Side-chain changes in a minibinder for a Kosmotoga protein

The target is a methionyl/leucyl tRNA synthetase domain-containing protein from Kosmotoga, or possibly one domain of it.

Target sequence: MFALHVKCPHCFKNLMNSKELIDDHPSIQLNVSHGDYHGTIWMSAVYGSYSYTMTFEIPDGEIAEFFCPHCGHSLIGDVVCPECSTKTVKLELEKGGFVHFCPRKGCKGHLITFDSRNSLIEEAYKHYQYMEPEED

The starting binder is a helical minibinder of 94 residues: SLKKRKKKLKEFIEVAYNELKKVVKKDAPGDKELKNLLKKLKKLIKKVKKVKTSKELKDLLYEFLNVFYDVYEALARKFGPGAQHVFNAVLEAM

Computed backbone of the complex, before any changes:
């Protein structure tokens, strides 16, 4: 499985929570709001998983707002969801690049953008090395 | 072990090849760039079988990752940044 390690694109602090595991991996913890409700979401860091735990309910089809739990900045970005065209939430990958996910409840839109060829290669090589480390 | 690492690399390349082949067949018949990328992936599958050293495997891994980026970028240009199903399939196999 390809597990993400993400940080806030504004303050660069780590967004992983190792005390709240989802899909057997540290979760991504963000602050979330919808209307008058405010709370926390823990999302799977496994790319392609939609598992999460959240402190309140959002009706299907409605858009939540996501914030960094450290600096409070909104995480909305300029990349639109390929499924519903809503602006996506943008998180920075530890090794460069960004993951984008749709803030609409029930939408499965997500994508990764890499800022360079080397960013993709470093991330994929790191993951390959973790699974089958060189012994030499 | 080298044998296990060869098997894993071969698997990743085969997933990329099979998924890109589906895209070419269904969504882009006649696209020369994507067909050339398919040929590169097939050549890499053959090269994996001939790897005898960790250095050769590392070199081949980097060669694959460069082709993998080319596939990712080409699909994004031709179908938009959300067209990541080949990329997603390989990542999910990892």
């Amino acid at each position: 499985m390809f597990a993400l390690h993400v940080k806030c694109p504004h303050c660069f602090k780590n967004l992983m929570n190792s005390k709240e595991l989802i899909d057997d991996h540290p979760s991504i913890q963000l602050n979330v709001s919808h209307g008058d409700y405010h709370g926390t979401i823990w999302m799977s860091a496994v790319y392609g998983s939609y598992s999460y735990t959240m402190t309140f309910e959002i009706p299907d089809g409605e858009i939540a707002e996501f914030f960094c739990p450290h600096c409070g900045h909104s995480l909305i970005g300029d990349v639109v969801c390929p499924e519903c065209s809503t602006k996506t939430v943008k998180l920075e990958l530890e090794k460069g690049g960004f993951v984008h996910f749709c803030p609409r409840k029930g939408c499965k839109g997500h994508l990764i953008t890499f800022d360079s060829r080397n960013s993709l290669i470093e991330e994929a090589y790191k993951h390959y090395q973790y699974m089958e480390p060189e012994e030499d | 072990s080298l044998k296990k690492r060869k098997k894993k690399l071969k698997e990743f390349i085969e997933v990329a090849y099979n998924e890109l082949k589906k895209v070419v067949k269904k969504d882009a018949p006649g696209d020369k760039e994507l067909k050339n990328l398919l040929k590169k992936l097939k050549k890499l599958i053959k090269k994996v079988k001939k790897v005898k050293t960790s250095k050769e495997l590392k070199d081949l891994l980097y060669e694959f990752l460069n082709v993998f980026y080319d596939v990712y970028e080409a699909l994004a240009r031709k179908f938009g940044p959300g067209a990541q199903h080949v990329f997603n399939a390989v990542l999910e196999a990892m």

The site on the target combines a strand (H110 to F114), a helix bearing R117, L120, I121, A124, Y125 and Y128, and loop residues including F2, Y47 and V79. The binder meets it mainly through helices 3 and 4.

All structures here are computed rather than measured, as is every verdict on whether binding rises, falls or holds. Each mutant is made from, and compared with, the best binder so far, called the incumbent.

1. Do Q to V at position 84 and L to Q at position 91 strengthen predicted binding? In binder helix 4, Q84 touches target L111 and hydrogen-bonds to the I112 backbone, while L91 rests on target F2 and Y47. No, predicted binding weakens greatly. No reliable pose emerges; losing a hydrogen bond and putting an amide against aromatic rings may both contribute.

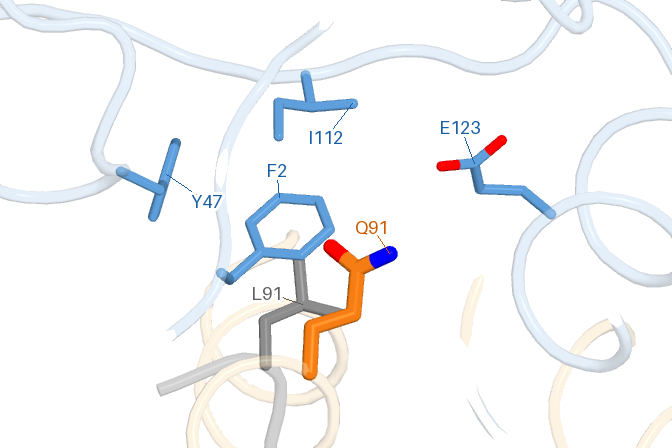
L to Q at position 91, with the old side chain gray, the new one orange, and target F2, Y47, I112 and E123 blue. Each close-up shows one of several predicted models, with close polar atoms joined by dashes; some don't hold up in repeat predictions, and the text doesn't count them.

2. Is the target predicted to be bound less tightly after N to V at position 66 and Y to H at position 69? In binder helix 3, N66 hydrogen-bonds to target R117, and Y69 lies against target S116, R117 and L120. Yes, a looser hold is predicted. The pose is uncertain, but valine's nonpolar side chain or histidine's smaller ring could cost contacts around target R117.

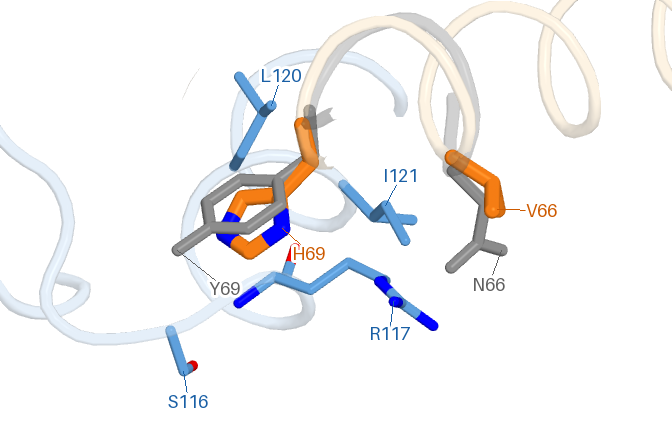
N to V at position 66 and Y to H at position 69, with target S116, R117, L120 and I121.

3. What is expected of K to R at position 58, where the helix 3 lysine only grazes target Y125? Predicted binding is comparable to the incumbent's, and the change is not kept. The arginine leans on target Y125 and forms a salt bridge with E134, perhaps too exposed to water to add much.

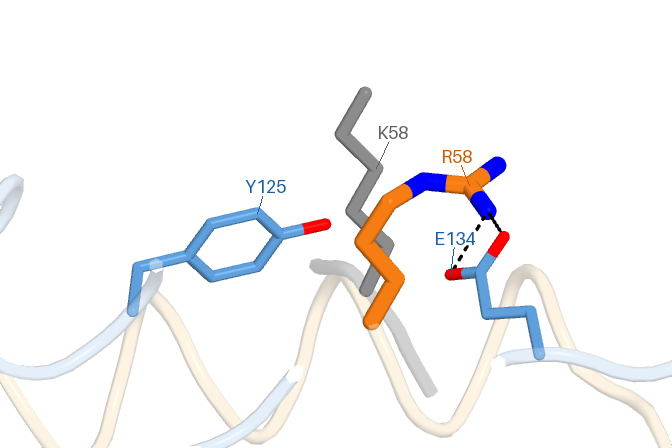
K to R at position 58, with target Y125 and E134.

4. Do Y to W at position 62 and E to F at position 92 help or harm? Binder Y62 sits against target I121 and Y125, while binder E92, in helix 4, skims target Y47 and G48. The changes harm predicted binding. The mutant cannot be placed reliably, and either bulky ring might be a poor fit.

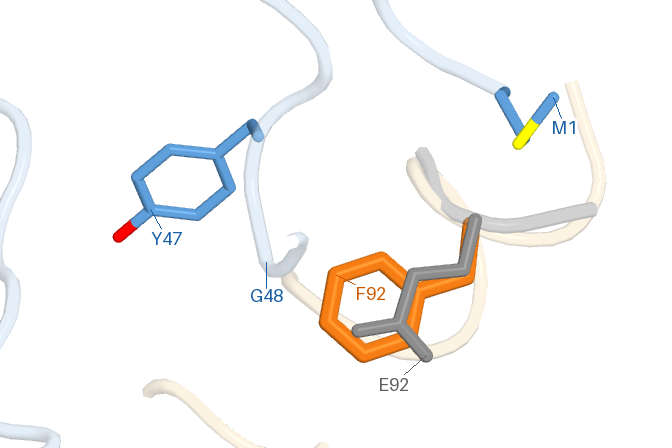
E to F at position 92, with target M1, Y47 and G48.

5. Do R to P at position 5 and L to D at position 57 disrupt the modelled association? Binder R5, in helix 1, touches target E132 and hydrogen-bonds through its backbone to target Y128, which binder L57 brushes. No, modelled association is essentially unaffected, and neither change is kept. Proline retains the backbone bond and aspartate adds a hydrogen bond to target Y128, so small gains and losses may cancel.

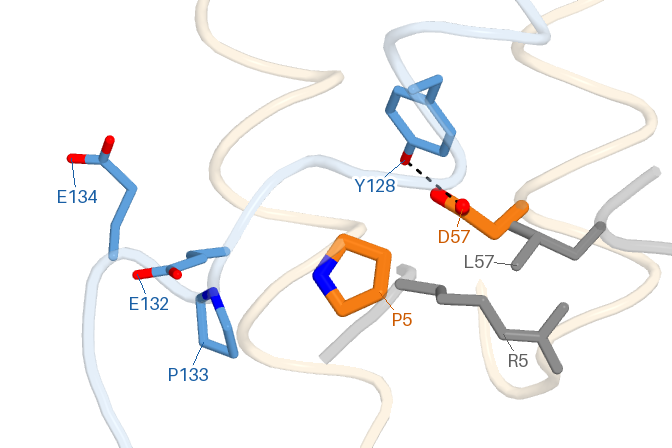
R to P at position 5 and L to D at position 57, with target Y128, E132, P133 and E134.

6. Are L to V at position 61 and P to F at position 81 expected to bring stronger binding? Binder L61 contacts target Y125 and Y128, whereas binder P81, in helix 4, hardly reaches target L111. Yes, stronger binding is predicted, and this mutant becomes the incumbent. Although binder Y72 stops packing against target F114 and L120, valine keeps both of leucine's partners, and phenylalanine spreads over target V79, L111 and T113. That added nonpolar contact is a plausible cause, though neither change is tested alone.

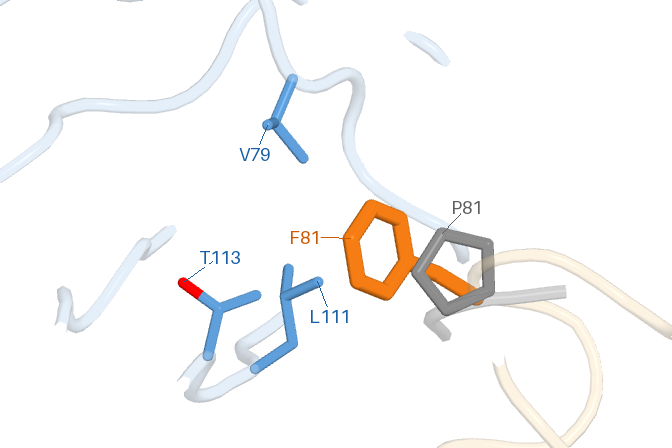
P to F at position 81, with target V79, L111 and T113.

7. Is the target expected to be held less tightly after Y to V at position 72 and E to D at position 92? In the incumbent, Y72 hydrogen-bonds to the backbone of target F114, and E92 now touches target Y47 and G48 and hydrogen-bonds to H110. Yes, far less tightly, according to the prediction. There is no dependable pose, but both shorter side chains may fall short of their partners.

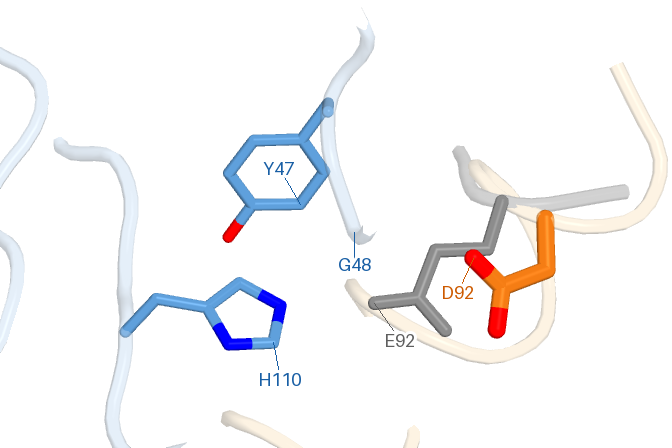
E to D at position 92, overlaid on the incumbent's pose, with target Y47, G48 and H110.

8. What should we expect from L to W at position 91, where leucine rests on target F2 and Y47? Computed binding is about the same, so the incumbent stays. Tryptophan also reaches target I112, F114 and A124, but binder Q84 loses its bond to target I112, and binder F87 leaves target F114. The larger ring seems to trade one set of contacts for another.

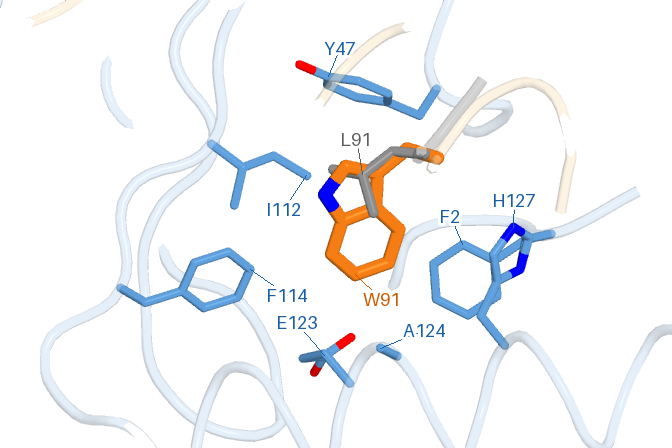
L to W at position 91, with target F2, Y47, I112, F114 and A124.

9. Is computed binding helped or harmed by Y to W at position 62 and N to W at position 66? The tyrosine covers target I121 and Y125, and the asparagine hydrogen-bonds to target R117. Predicted binding is badly harmed. No trustworthy pose is available; two tryptophans a helical turn apart may crowd the target's helix, and the asparagine's amide is gone.

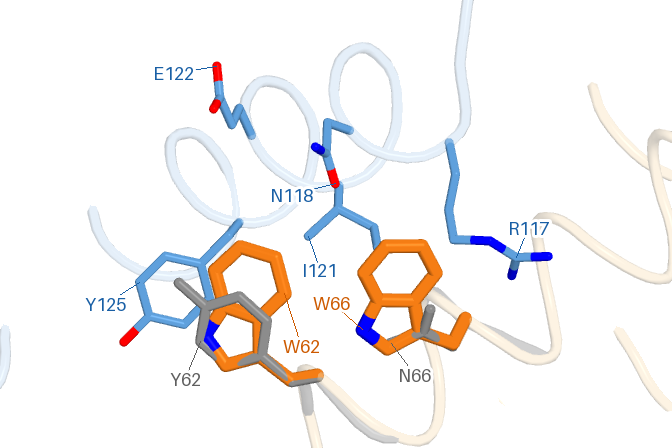
Y to W at position 62 and N to W at position 66, overlaid on the incumbent's pose, with target R117, I121 and Y125.

10. Are F to M at position 68 and Y to V at position 72 predicted to disrupt association? From binder helix 3, F68 presses on target L120 and Y72 bonds to the backbone of target F114. Yes, modelled association is severely disrupted, and the pose is unresolved. Both mutants with valine at 72 fare very poorly, which suggests that the tyrosine matters without isolating it.

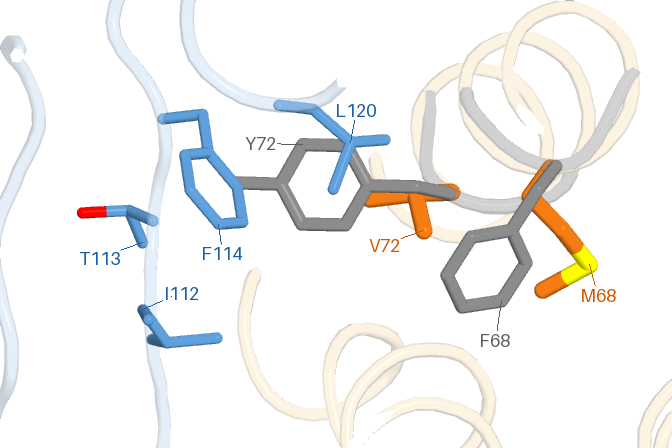
F to M at position 68 and Y to V at position 72, overlaid on the incumbent's pose, with target F114 and L120.

11. Does N to V at position 88 give stronger computed binding? This helix 4 asparagine lies against target Y47, hydrogen-bonding to it and to the backbone of target H110. No, predicted binding weakens. Valine still touches target Y47 but makes neither bond, and binder E92 loses its bond to target H110. The missing polar links probably explain the drop.

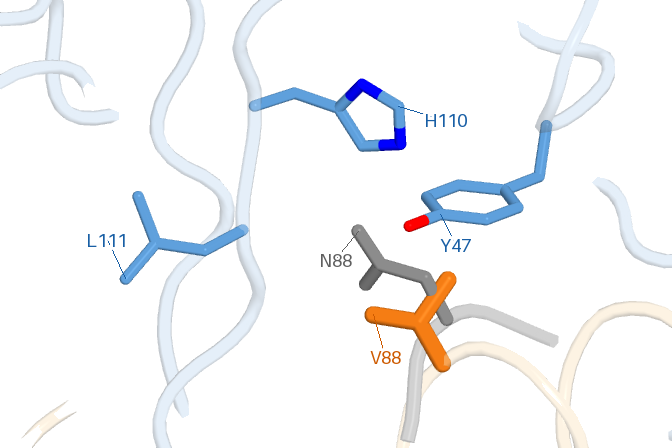
N to V at position 88, with target Y47, H110 and L111.

12. Will predicted binding loosen after K to R at position 4 and E to D at position 92? Binder K4 grazes target E132, while binder E92 meets target Y47, G48 and H110. Yes, looser binding is expected. Arginine gains a salt bridge to target E132, but aspartate merely brushes target Y47. Lost reach at position 92 is the likelier cause.

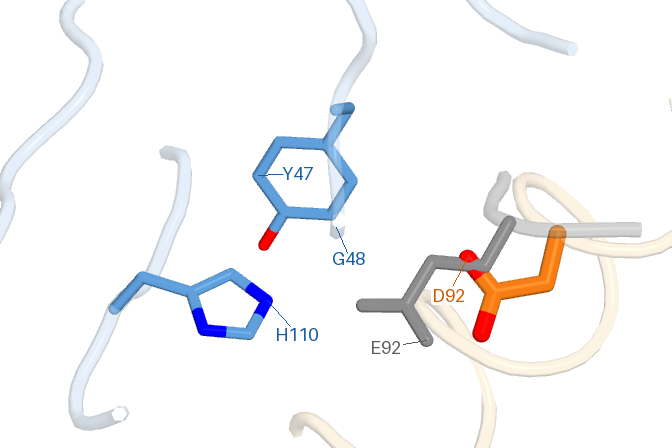
E to D at position 92, with target Y47, G48 and H110.

13. What is the expected outcome of N to M at position 88, whose asparagine bonds to target Y47 and H110? Binding is predicted to be impaired relative to the incumbent. Methionine contacts target Y47 without either hydrogen bond. With both a short and a long nonpolar replacement faring worse, polarity appears to matter more than size here.

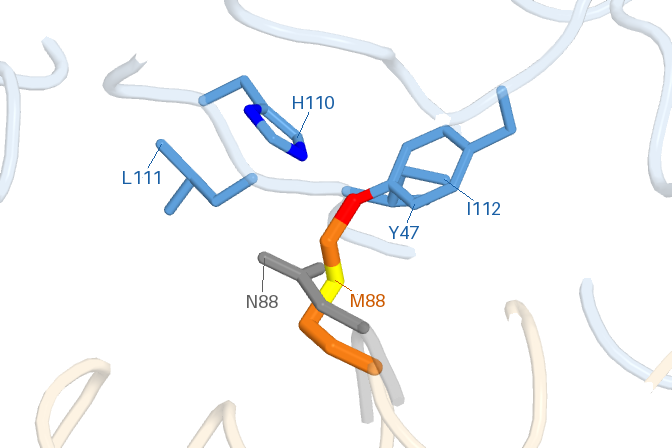
N to M at position 88, with target Y47, H110, L111 and I112.

14. Does F to N at position 68, replacing the ring against target L120, help or harm? It harms predicted binding greatly, leaving no convincing pose. A small polar amide probably cannot cover that leucine, and it may also unsettle the packing of the binder's own helices.

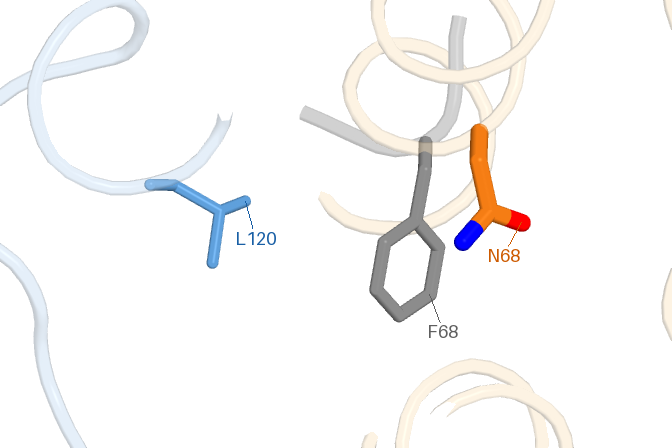
F to N at position 68, with target L120.

15. Is F to I at position 87, where the helix 4 ring contacts target F114 and L120, expected to disrupt association? No, modelled association is strongly promoted, and this mutant becomes the incumbent. Isoleucine only skims target I112, while binder Y72 regains its packing against target F114. The contacts alone hardly explain so large a gain, though the smaller side chain may relieve crowding.

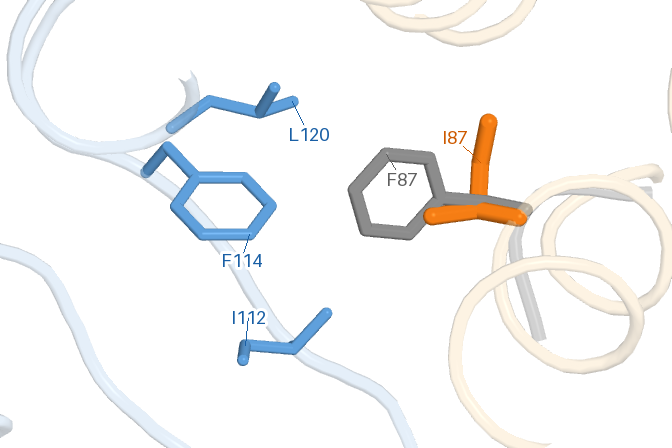
F to I at position 87, with target I112, F114 and L120.

16. Do F to I at position 12 and Y to F at position 62 strengthen computed binding? Binder F12, in helix 1, touches target Y128 and M131, and binder Y62 touches target I121 and Y125. Yes, stronger binding is predicted, and both changes are kept. Isoleucine makes no consistent target contact, while phenylalanine keeps both partners. Shedding a hydroxyl may suit this nonpolar patch, but either change could be responsible.

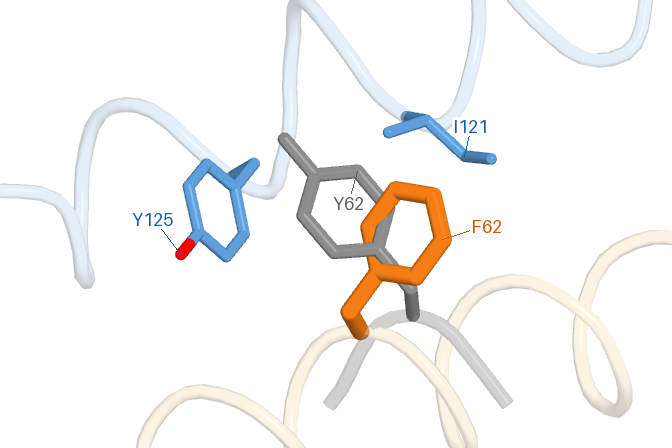
Y to F at position 62, with target I121 and Y125.

Mutant 16 is the best design overall. It carries I12, V61, F62, F81 and I87, has a confidently modelled interface, and is predicted to bind far better than the starting binder.

Its sequence: SLKKRKKKLKEIIEVAYNELKKVVKKDAPGDKELKNLLKKLKKLIKKVKKVKTSKELKDLVFEFLNVFYDVYEALARKFGFGAQHVINAVLEAM

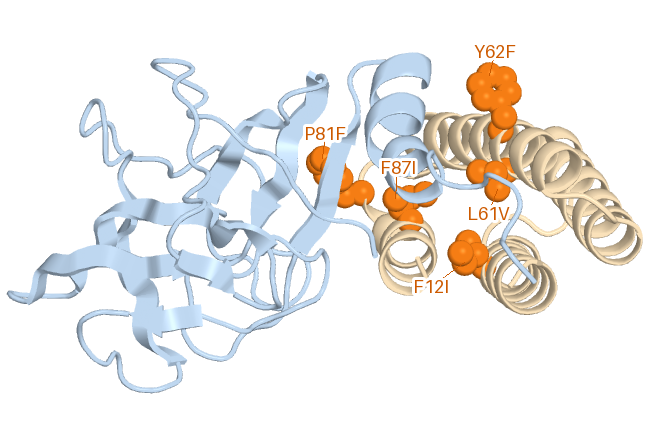
The whole final complex, with the target pale blue, the binder pale orange and the side chains that differ from the start as orange spheres.

Against the target's helix, the predictions favor a nonpolar face on binder helix 3, made of V61, F62, L65, F68 and Y69, with binder N66 and D70 as polar partners for target R117. Along the target's strand, they favor a tyrosine at binder position 72 that bonds to the backbone, an aromatic ring at 81, and isoleucine over phenylalanine at 87. Around target Y47 and H110, they favor hydrogen bonds from binder N88 and E92, beside a nonpolar residue at 91, where leucine and tryptophan do about equally well.

Single changes give the firmest evidence for positions 68, 87 and 88; the other preferences rest on paired changes or modelled contacts. The predictions argue against a small polar residue at 68 or a nonpolar one at 88 and, less certainly, against shortening 72 or 92 or placing tryptophan at 62 or 66. Extra salt bridges to the target's acidic tail bring no evident predicted gain, and a good fit appears to count for more than added contact.